# Side-chain swaps in a minibinder against Mytilus edulis endoglucanase

The target is the endoglucanase of Mytilus edulis.

Target sequence: NQKCSGNPRRYNGKSCASTTNYHDSHKGACGCGPASGDAQFGWNAGSFVAAASQMYFDSGNKGWCGQHCGQCIKLTTTGGYVPGQGGPVREGLSKTFMITNLCPNIYPNQDWCNQGSQYGGHNKYGYELHLDLENGRSQVTGMGWNNPETTWEVVNCDSEHNHDHRTPSNSMYGQCQCAHQ

Starting binder sequence: MKFTKEDYEETLKALEGQADAIPNAPESRRMYIGRLVLQLGDTLGRTPELKELAREAYAIAEVLFAPRKVKDPEKAVRDLRELIEKLRRKA

Here is the predicted structure of the unmutated complex.
Amino acid sequence: NQKCSGNPRRYNGKSCASTTNYHDSHKGACGCGPASGDAQFGWNAGSFVAAASQMYFDSGNKGWCGQHCGQCIKLTTTGGYVPGQGGPVREGLSKTFMITNLCPNIYPNQDWCNQGSQYGGHNKYGYELHLDLENGRSQVTGMGWNNPETTWEVVNCDSEHNHDHRTPSNSMYGQCQCAHQ
Amino acid sequence: MKFTKEDYEETLKALEGQADAIPNAPESRRMYIGRLVLQLGDTLGRTPELKELAREAYAIAEVLFAPRKVKDPEKAVRDLRELIEKLRRKA
Repeated sequence: NQKCSGNPRRYNGKSCASTTNYHDSHKGACGCGPASGDAQFGWNAGSFVAAASQMYFDSGNKGWCGQHCGQCIKLTTTGGYVPGQGGPVREGLSKTFMITNLCPNIYPNQDWCNQGSQYGGHNKYGYELHLDLENGRSQVTGMGWNNPETTWEVVNCDSEHNHDHRTPSNSMYGQCQCAHQ
Repeated sequence: MKFTKEDYEETLKALEGQADAIPNAPESRRMYIGRLVLQLGDTLGRTPELKELAREAYAIAEVLFAPRKVKDPEKAVRDLRELIEKLRRKA
């Protein structure tokens, strides 16, 4: 079912990422919500945003305001998925997600989000990056994505926002506490 | 879910780093740490032998959710580190 291969996994010369999805109403590790309380901004819940696996988020140990907060990642489906953990989707579908949260390398997420030295810099399934995709408004499952295998690349947020306003702009990220660290 | 010894220790190291951040964390970060500890409590509560440790995790999370500021942040750090040490002894 996986189309990416190698160690770490690649597809057509591009680096691969695994995905899952989540929904909660709470402010993530990039501080995208009001300064008081635990709530996230409404736009974060309904946008294409993601929690990045620990090593990508902050190099493994800060847990807050990682160096890639606010960065936009374009995911393109391979048509594959991890057996037993996802489902088929058409190859070549792309959406761009802004990193606004951490997928920590602790239980229960470590199979996906621990890219530490015990696996050689990739998670249990061979991926150097995992993105846990915000689904509070069914924006991920509504596309038919069921934990798909993807390729990934860093892209400009504002350019992607101009094509699909559900990808946040740099101005929207500017509201987050970690934009001002 | 089964952990290797290495996975378990990596989880505990990550939690220690979060504990160390508590005294100087802004409210948003402190509450985020509280949610990580709550998730740990949920995980521990799935194992009957670990229910008392789950209750300790929930108590620490409740302190970390305090609005505006925590009354004794150094105690919250000590409590979380003690919980982590108890978890190490069970590994």

All structures here, and every verdict on whether a swap helps, harms or leaves binding alone, are computed rather than measured.

Step 1. The swap is R35D, in the binder's second helix. R35 lies against target H26, hydrogen-bonds to the backbone of K27 and forms a salt bridge with D38. The predicted effect is strongly negative, and the starting design remains the incumbent. No reliable binding geometry emerges. Aspartate is much shorter than arginine and would bring a negative charge toward target D38, probably replacing attraction with repulsion.

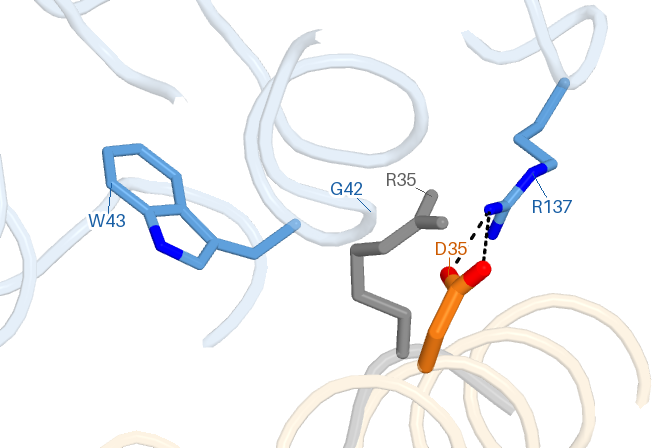
R35D, with the old binder overlaid on the new pose, showing the old side chain in gray, the new one in orange and target G42, W43 and R137 in blue. Dashes in these pictures mark polar contacts in a single prediction; some don't hold up in repeat predictions, and the text doesn't count them.

Step 2. S28V replaces a second-helix serine that sits against target K27 and W64 and hydrogen-bonds to K27, Q177 and the backbone of A35. The calculation strongly disfavors the swap and cannot place the binder with confidence. Valine has no hydroxyl and branches close to the backbone, so it likely both loses the hydrogen bonds and crowds the site.

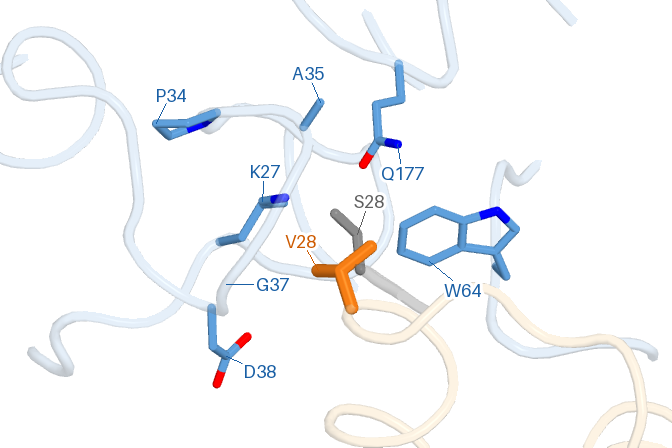
S28V among target K27, A35, W64 and Q177.

Step 3. M1P/F3A/S28A alters M1 and F3, which rest on target Y107 from the binder's N-terminal loop, and S28, the partner of target K27, A35 and Q177. The predicted effect is large and negative, with no dependable pose. Alanine should fit wherever serine does, so the missing hydroxyl is a plausible cause, though the loop swaps may also contribute.

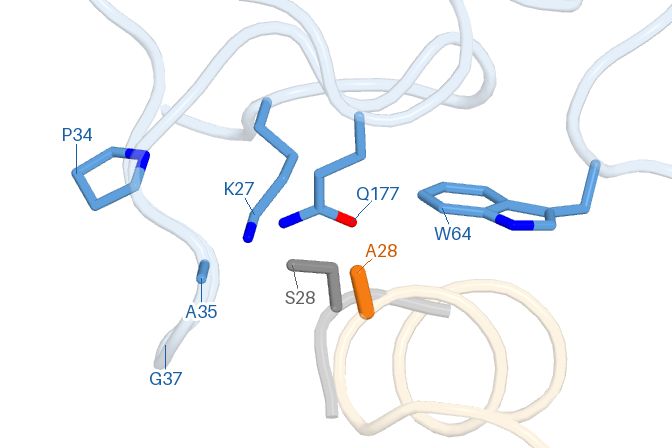
S28A with target K27, A35, W64 and Q177.

Step 4. R29V/R35K/Q39H changes three residues along the second helix. R29 lies on target W64 and hydrogen-bonds to the K62 backbone, R35 pairs with target D38, and Q39 touches target P108. The combination is heavily disfavored, and its placement is uncertain. Lysine keeps the charge of arginine but lacks its flat, hydrogen-bonding guanidinium group, and valine has little reach. Either could matter, but no swap can be singled out.

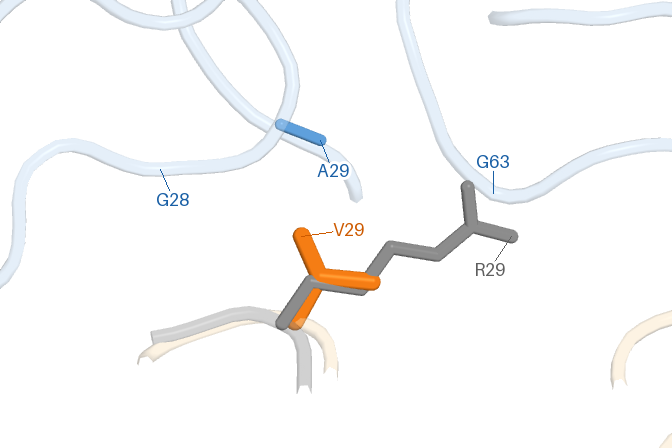
R29V near target G28, A29 and G63, with the old binder overlaid on the new pose.

Step 5. T11Y enlarges a first-helix residue that touches target I106. The predicted effect is about neutral, and the swap is not kept. In a shifted pose, Y11 spreads over target P104, N105 and I106 and makes a backbone hydrogen bond to N105, while binder Y8 reaches target I106, Y107 and Q110. Binder F3 leaves target Y107, and binder E27 leaves S36 and G37, so gains and losses appear to cancel.

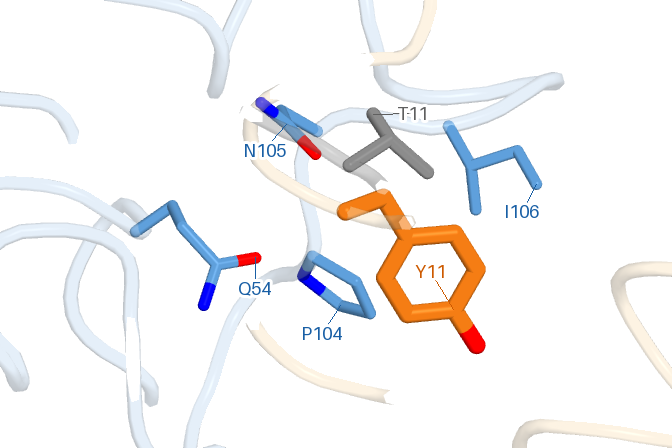
T11Y with target Q54, P104, N105 and I106, the old binder superposed on the new pose.

Step 6. In D7H/M31K/Q39H, the outgoing D7 only grazes target Q110 and Y119, M31 covers target G37 and D38, and Q39 meets target P108. The calculation disfavors this set by a wide margin and yields no trustworthy complex. A lysine near target D38 might look attractive, but burying its charge where methionine packed could cost more than an ion pair returns. The histidines may equally be responsible.

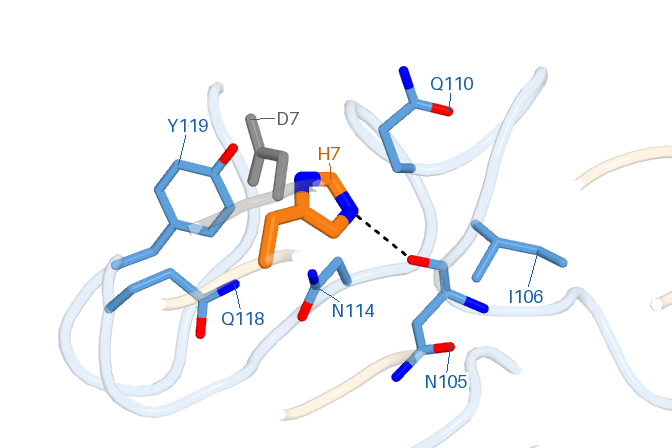
D7H beside target Q110, N114, Q118 and Y119.

Step 7. T43S removes a methyl group from a second-helix residue that leans on target Y107. The predicted effect is slightly positive, and this variant becomes the incumbent. S43 still touches Y107, and binder L36 now meets target I106. The smaller side chain may let the helix settle a little better.

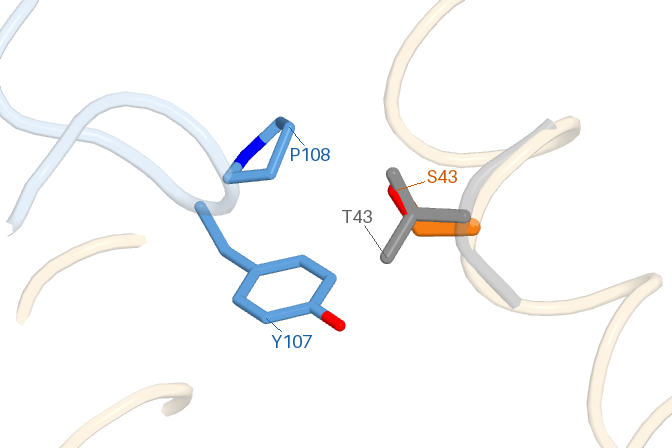
T43S next to target Y107 and P108.

Step 8. R29Q replaces the arginine that lies along target W64 and bonds to the K62 backbone. Predicted binding is essentially unchanged, so the incumbent stays. Q29 keeps the W64 contact but not the hydrogen bond. The first helix gains contacts with target Y119 and I106, while binder S28, M31 and L36 each lose some packing. The bond to K62 seems dispensable when a flexible side chain still covers W64.

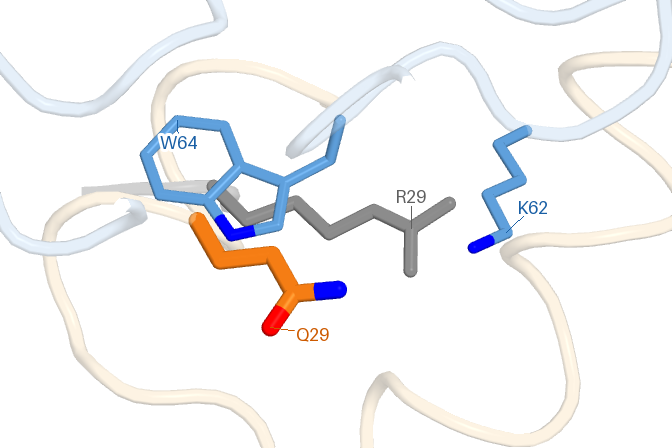
R29Q with target K62 and W64.

Step 9. D7T/T11I/M31K acts on D7, at the fringe of target Q110, on T11, against target I106, and on M31, over target G37 and D38. A strongly negative effect is predicted, and no convincing pose is found. M31K is shared with step 6, which casts suspicion on the lysine, but it is never tested alone.

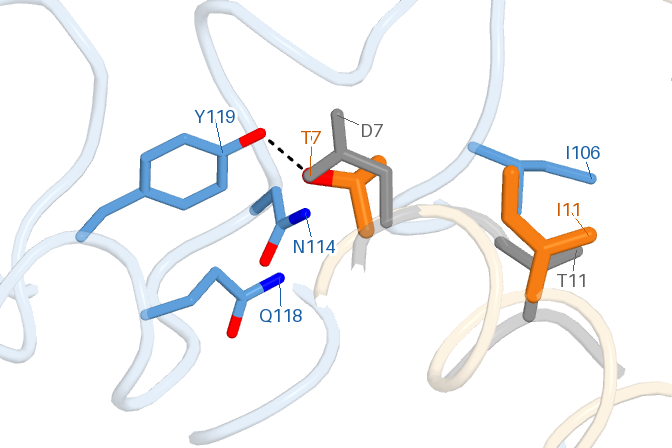
D7T and T11I with target I106, N114, Q118 and Y119, the old binder overlaid on the new pose.

Step 10. Q39M exchanges the glutamine resting on target P108 for a nonpolar chain of similar length. The swap is favored by the calculation and joins T43S in the incumbent. M39 lies against target P104 and I106, and binder R46 comes into contact with target Y107. Proline and isoleucine offer a hydrocarbon surface, which probably suits a flexible thioether better than an amide that needs polar partners.

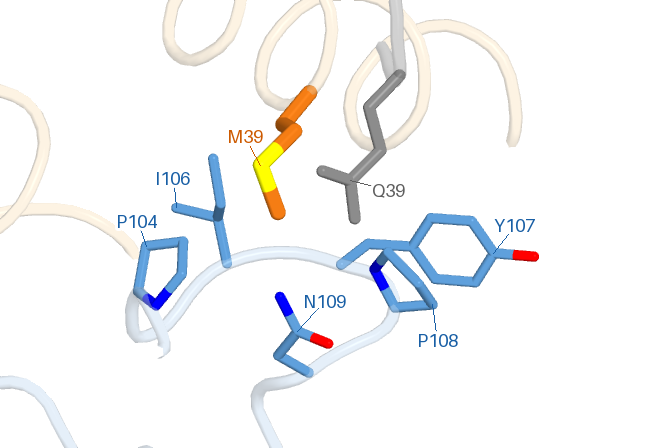
Q39M with target P104, I106, Y107, P108 and N109.

Step 11. Y8V/R29F/M39F changes Y8, which has no persistent target contact, R29, on target W64, and M39, on target P104 and I106. The predicted effect is sharply negative, and the binder has no well-defined position. Rigid rings may fit poorly where flexible chains lay, although the three swaps cannot be separated.

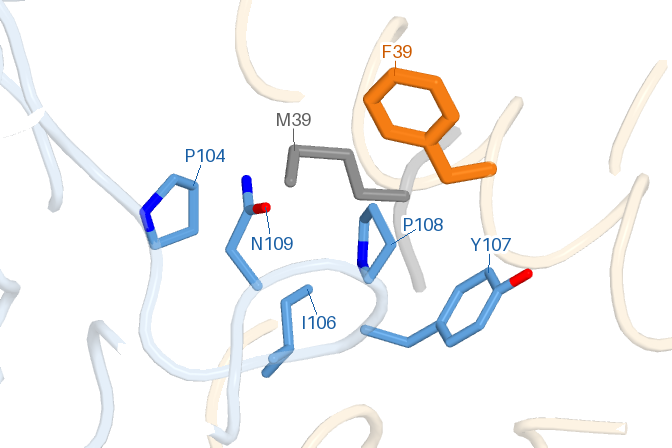
M39F with target P104, I106, Y107, P108 and N109.

Step 12. Y8M changes that same first-helix tyrosine alone, a residue with no lasting partner on the target. The predicted effect is positive, and the swap is carried forward. M8 makes no steady contact either. Nearby, binder D7 now packs against target Q110, and binder T11 hydrogen-bonds to Q110 and the Y107 backbone, while binder M39 and R46 lose target P104 and Y107, respectively. Direct contacts do not explain the gain, which may come from how the first helix sits.

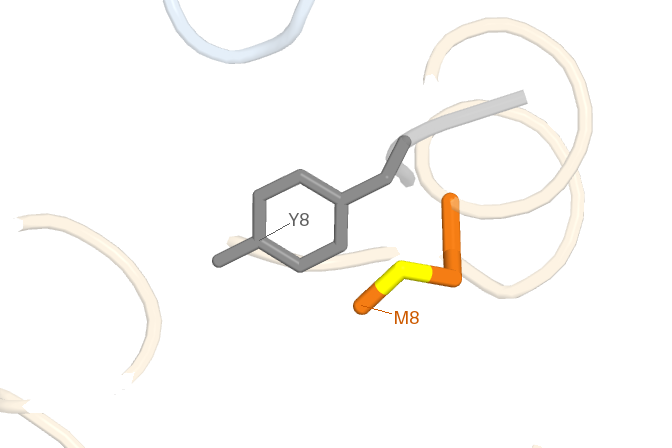
Y8M, with the old binder overlaid on the new pose and no target residue near enough to draw.

Step 13. R29Y puts an aromatic ring in place of the arginine that contacts target W64 and the K62 backbone. It is strongly disfavored by the calculation. Y29 lies on W64 and hydrogen-bonds to its backbone, but the pose shifts. Binder M1 and E6 find new partners, while binder F3 loses target Y107 and binder D7 loses target Q110. Since glutamine was tolerated here, the ring's bulk is a likelier cause than the lost charge.

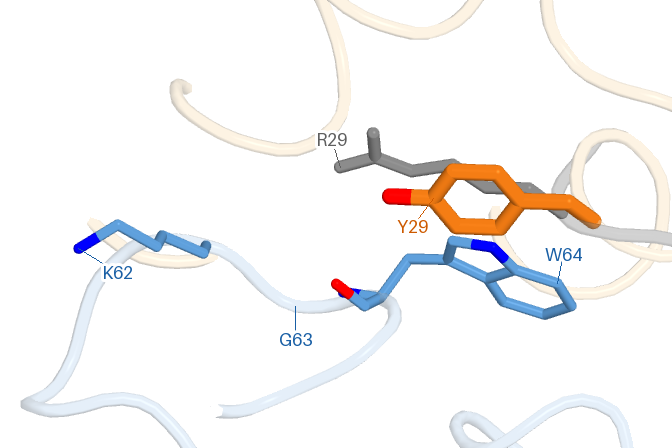
R29Y beside target K62, G63 and W64.

Step 14. Q18W replaces a first-helix glutamine that hydrogen-bonds to the backbone of target K62. The calculation shows no real preference, and the incumbent stands. W18 rests on target I106, but binder A14 and L15 lose their contact with it, amid other small rearrangements. The tryptophan seems to trade one way of covering I106 for another.

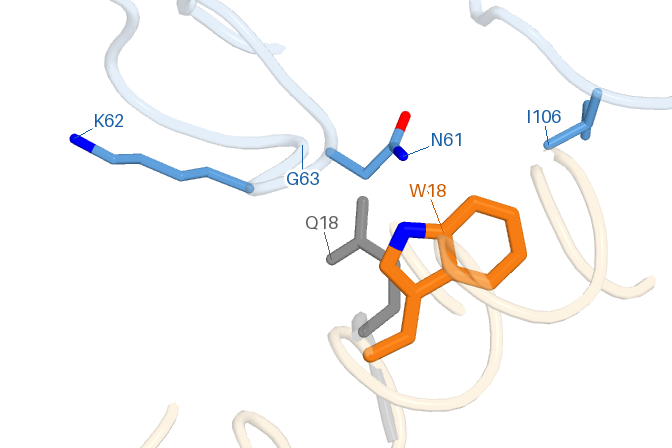
Q18W with target N61, K62, G63 and I106.

Step 15. F3A/A14F/R46E involves F3, on target Y107, A14, on target I106, and R46, which has no stable contact in the incumbent. The calculation favors the trio, and all three are kept. A3 merely brushes target Q110, whereas F14 reaches across target Q54, N61, G63 and I106, and E46 both touches and hydrogen-bonds to target Y107. Binder D7 and E10 gain hydrogen bonds to target N114, and binder T11 switches from the backbone of target Y107 to that of N105. Filling space beside I106 and engaging Y107 from the helix are plausible benefits, but neither is isolated.

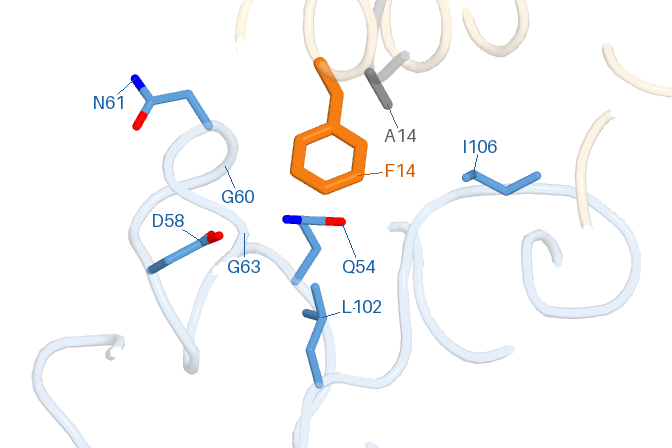
A14F among target Q54, N61, G63, L102 and I106.

Step 16. G45E adds a side chain at a second-helix position with no consistent target contact. The predicted effect is negligible, and glycine stays. E45 also finds no partner. The binder's N-terminal loop gains contacts with target Y107, K124 and Y125, while binder D7 loses its bond to target N114 and binder E46 its packing against Y107. The position probably lies too far from the target to matter much.

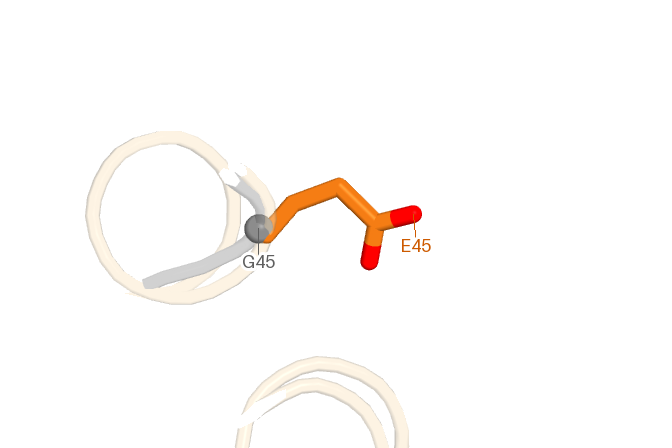
G45E, with no target residue close enough to show.

Step 17. S28L replaces the serine tucked against target K27 and W64 and bonded to K27, A35 and Q177. The predicted effect is strongly negative. The binder adopts a different pose, in which L28 touches target W64 and C65 and forms a main-chain hydrogen bond with W64. Leucine presumably can neither fit the original site nor satisfy its polar groups.

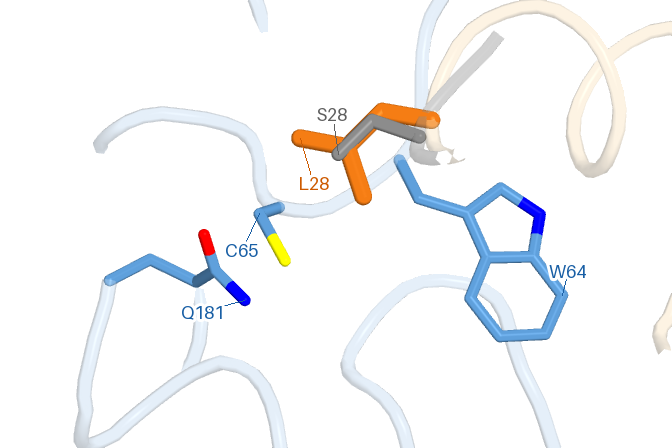
S28L with target W64, C65 and Q181, the old binder superposed on the new pose.

Step 18. Y32T shortens a second-helix residue whose ring spans target G28, A29, W64 and L102. The swap is disfavored by the calculation and is dropped. T32 only skims target G28, A29, G63 and W64. Binder R35 also loses its bond to the target K27 backbone, and binder S43 its contact with target Y107. Threonine is likely too short to fill the space the ring occupied.

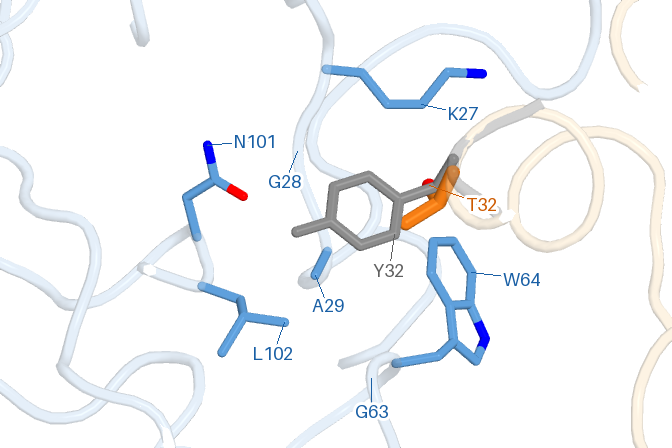
Y32T with target G28, A29, G63, W64 and L102.

The best design overall is the incumbent from step 15. It carries F3A/Y8M/A14F/Q39M/T43S/R46E and is strongly favored over the start by the calculation, with a confidently predicted interface.

Final binder sequence: MKATKEDMEETLKFLEGQADAIPNAPESRRMYIGRLVLMLGDSLGETPELKELAREAYAIAEVLFAPRKVKDPEKAVRDLRELIEKLRRKA

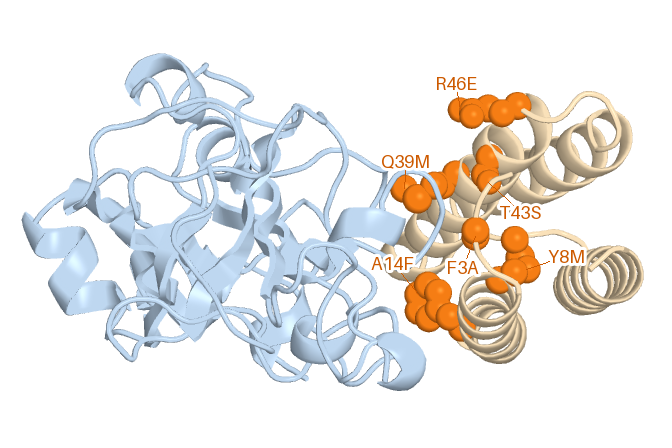
The whole final complex, with the target in pale blue, the binder in pale orange and the side chains that differ from the start as orange spheres.

For this target, the predictions favor a binder whose second helix fits closely against the loops around target K27, D38 and W64. Binder position 28 calls for a small hydrogen-bonding serine, 32 for a broad ring such as tyrosine, and 35 for arginine opposite target D38. Position 29 accepts a flexible polar chain, arginine or glutamine, along target W64. Methionine is the safer choice at 31, though that evidence comes only from combined swaps.

Around target P104, I106 and Y107, the predictions favor methionine at binder position 39 and, slightly, serine at 43. Phenylalanine at 14 and glutamate at 46 are favored as a set with alanine at 3. On the first helix, D7, E10 and T11 supply modelled hydrogen bonds to the polar patch of target N105, Q110, N114, Q118 and Y119, and methionine at 8 appears to help indirectly.

The calculations argue against aspartate at binder position 35, nonpolar residues at 28, aromatic rings at 29 and a short side chain at 32. Larger rings at 11 or 18 bring no predicted gain, apparently because they displace about as much as they add.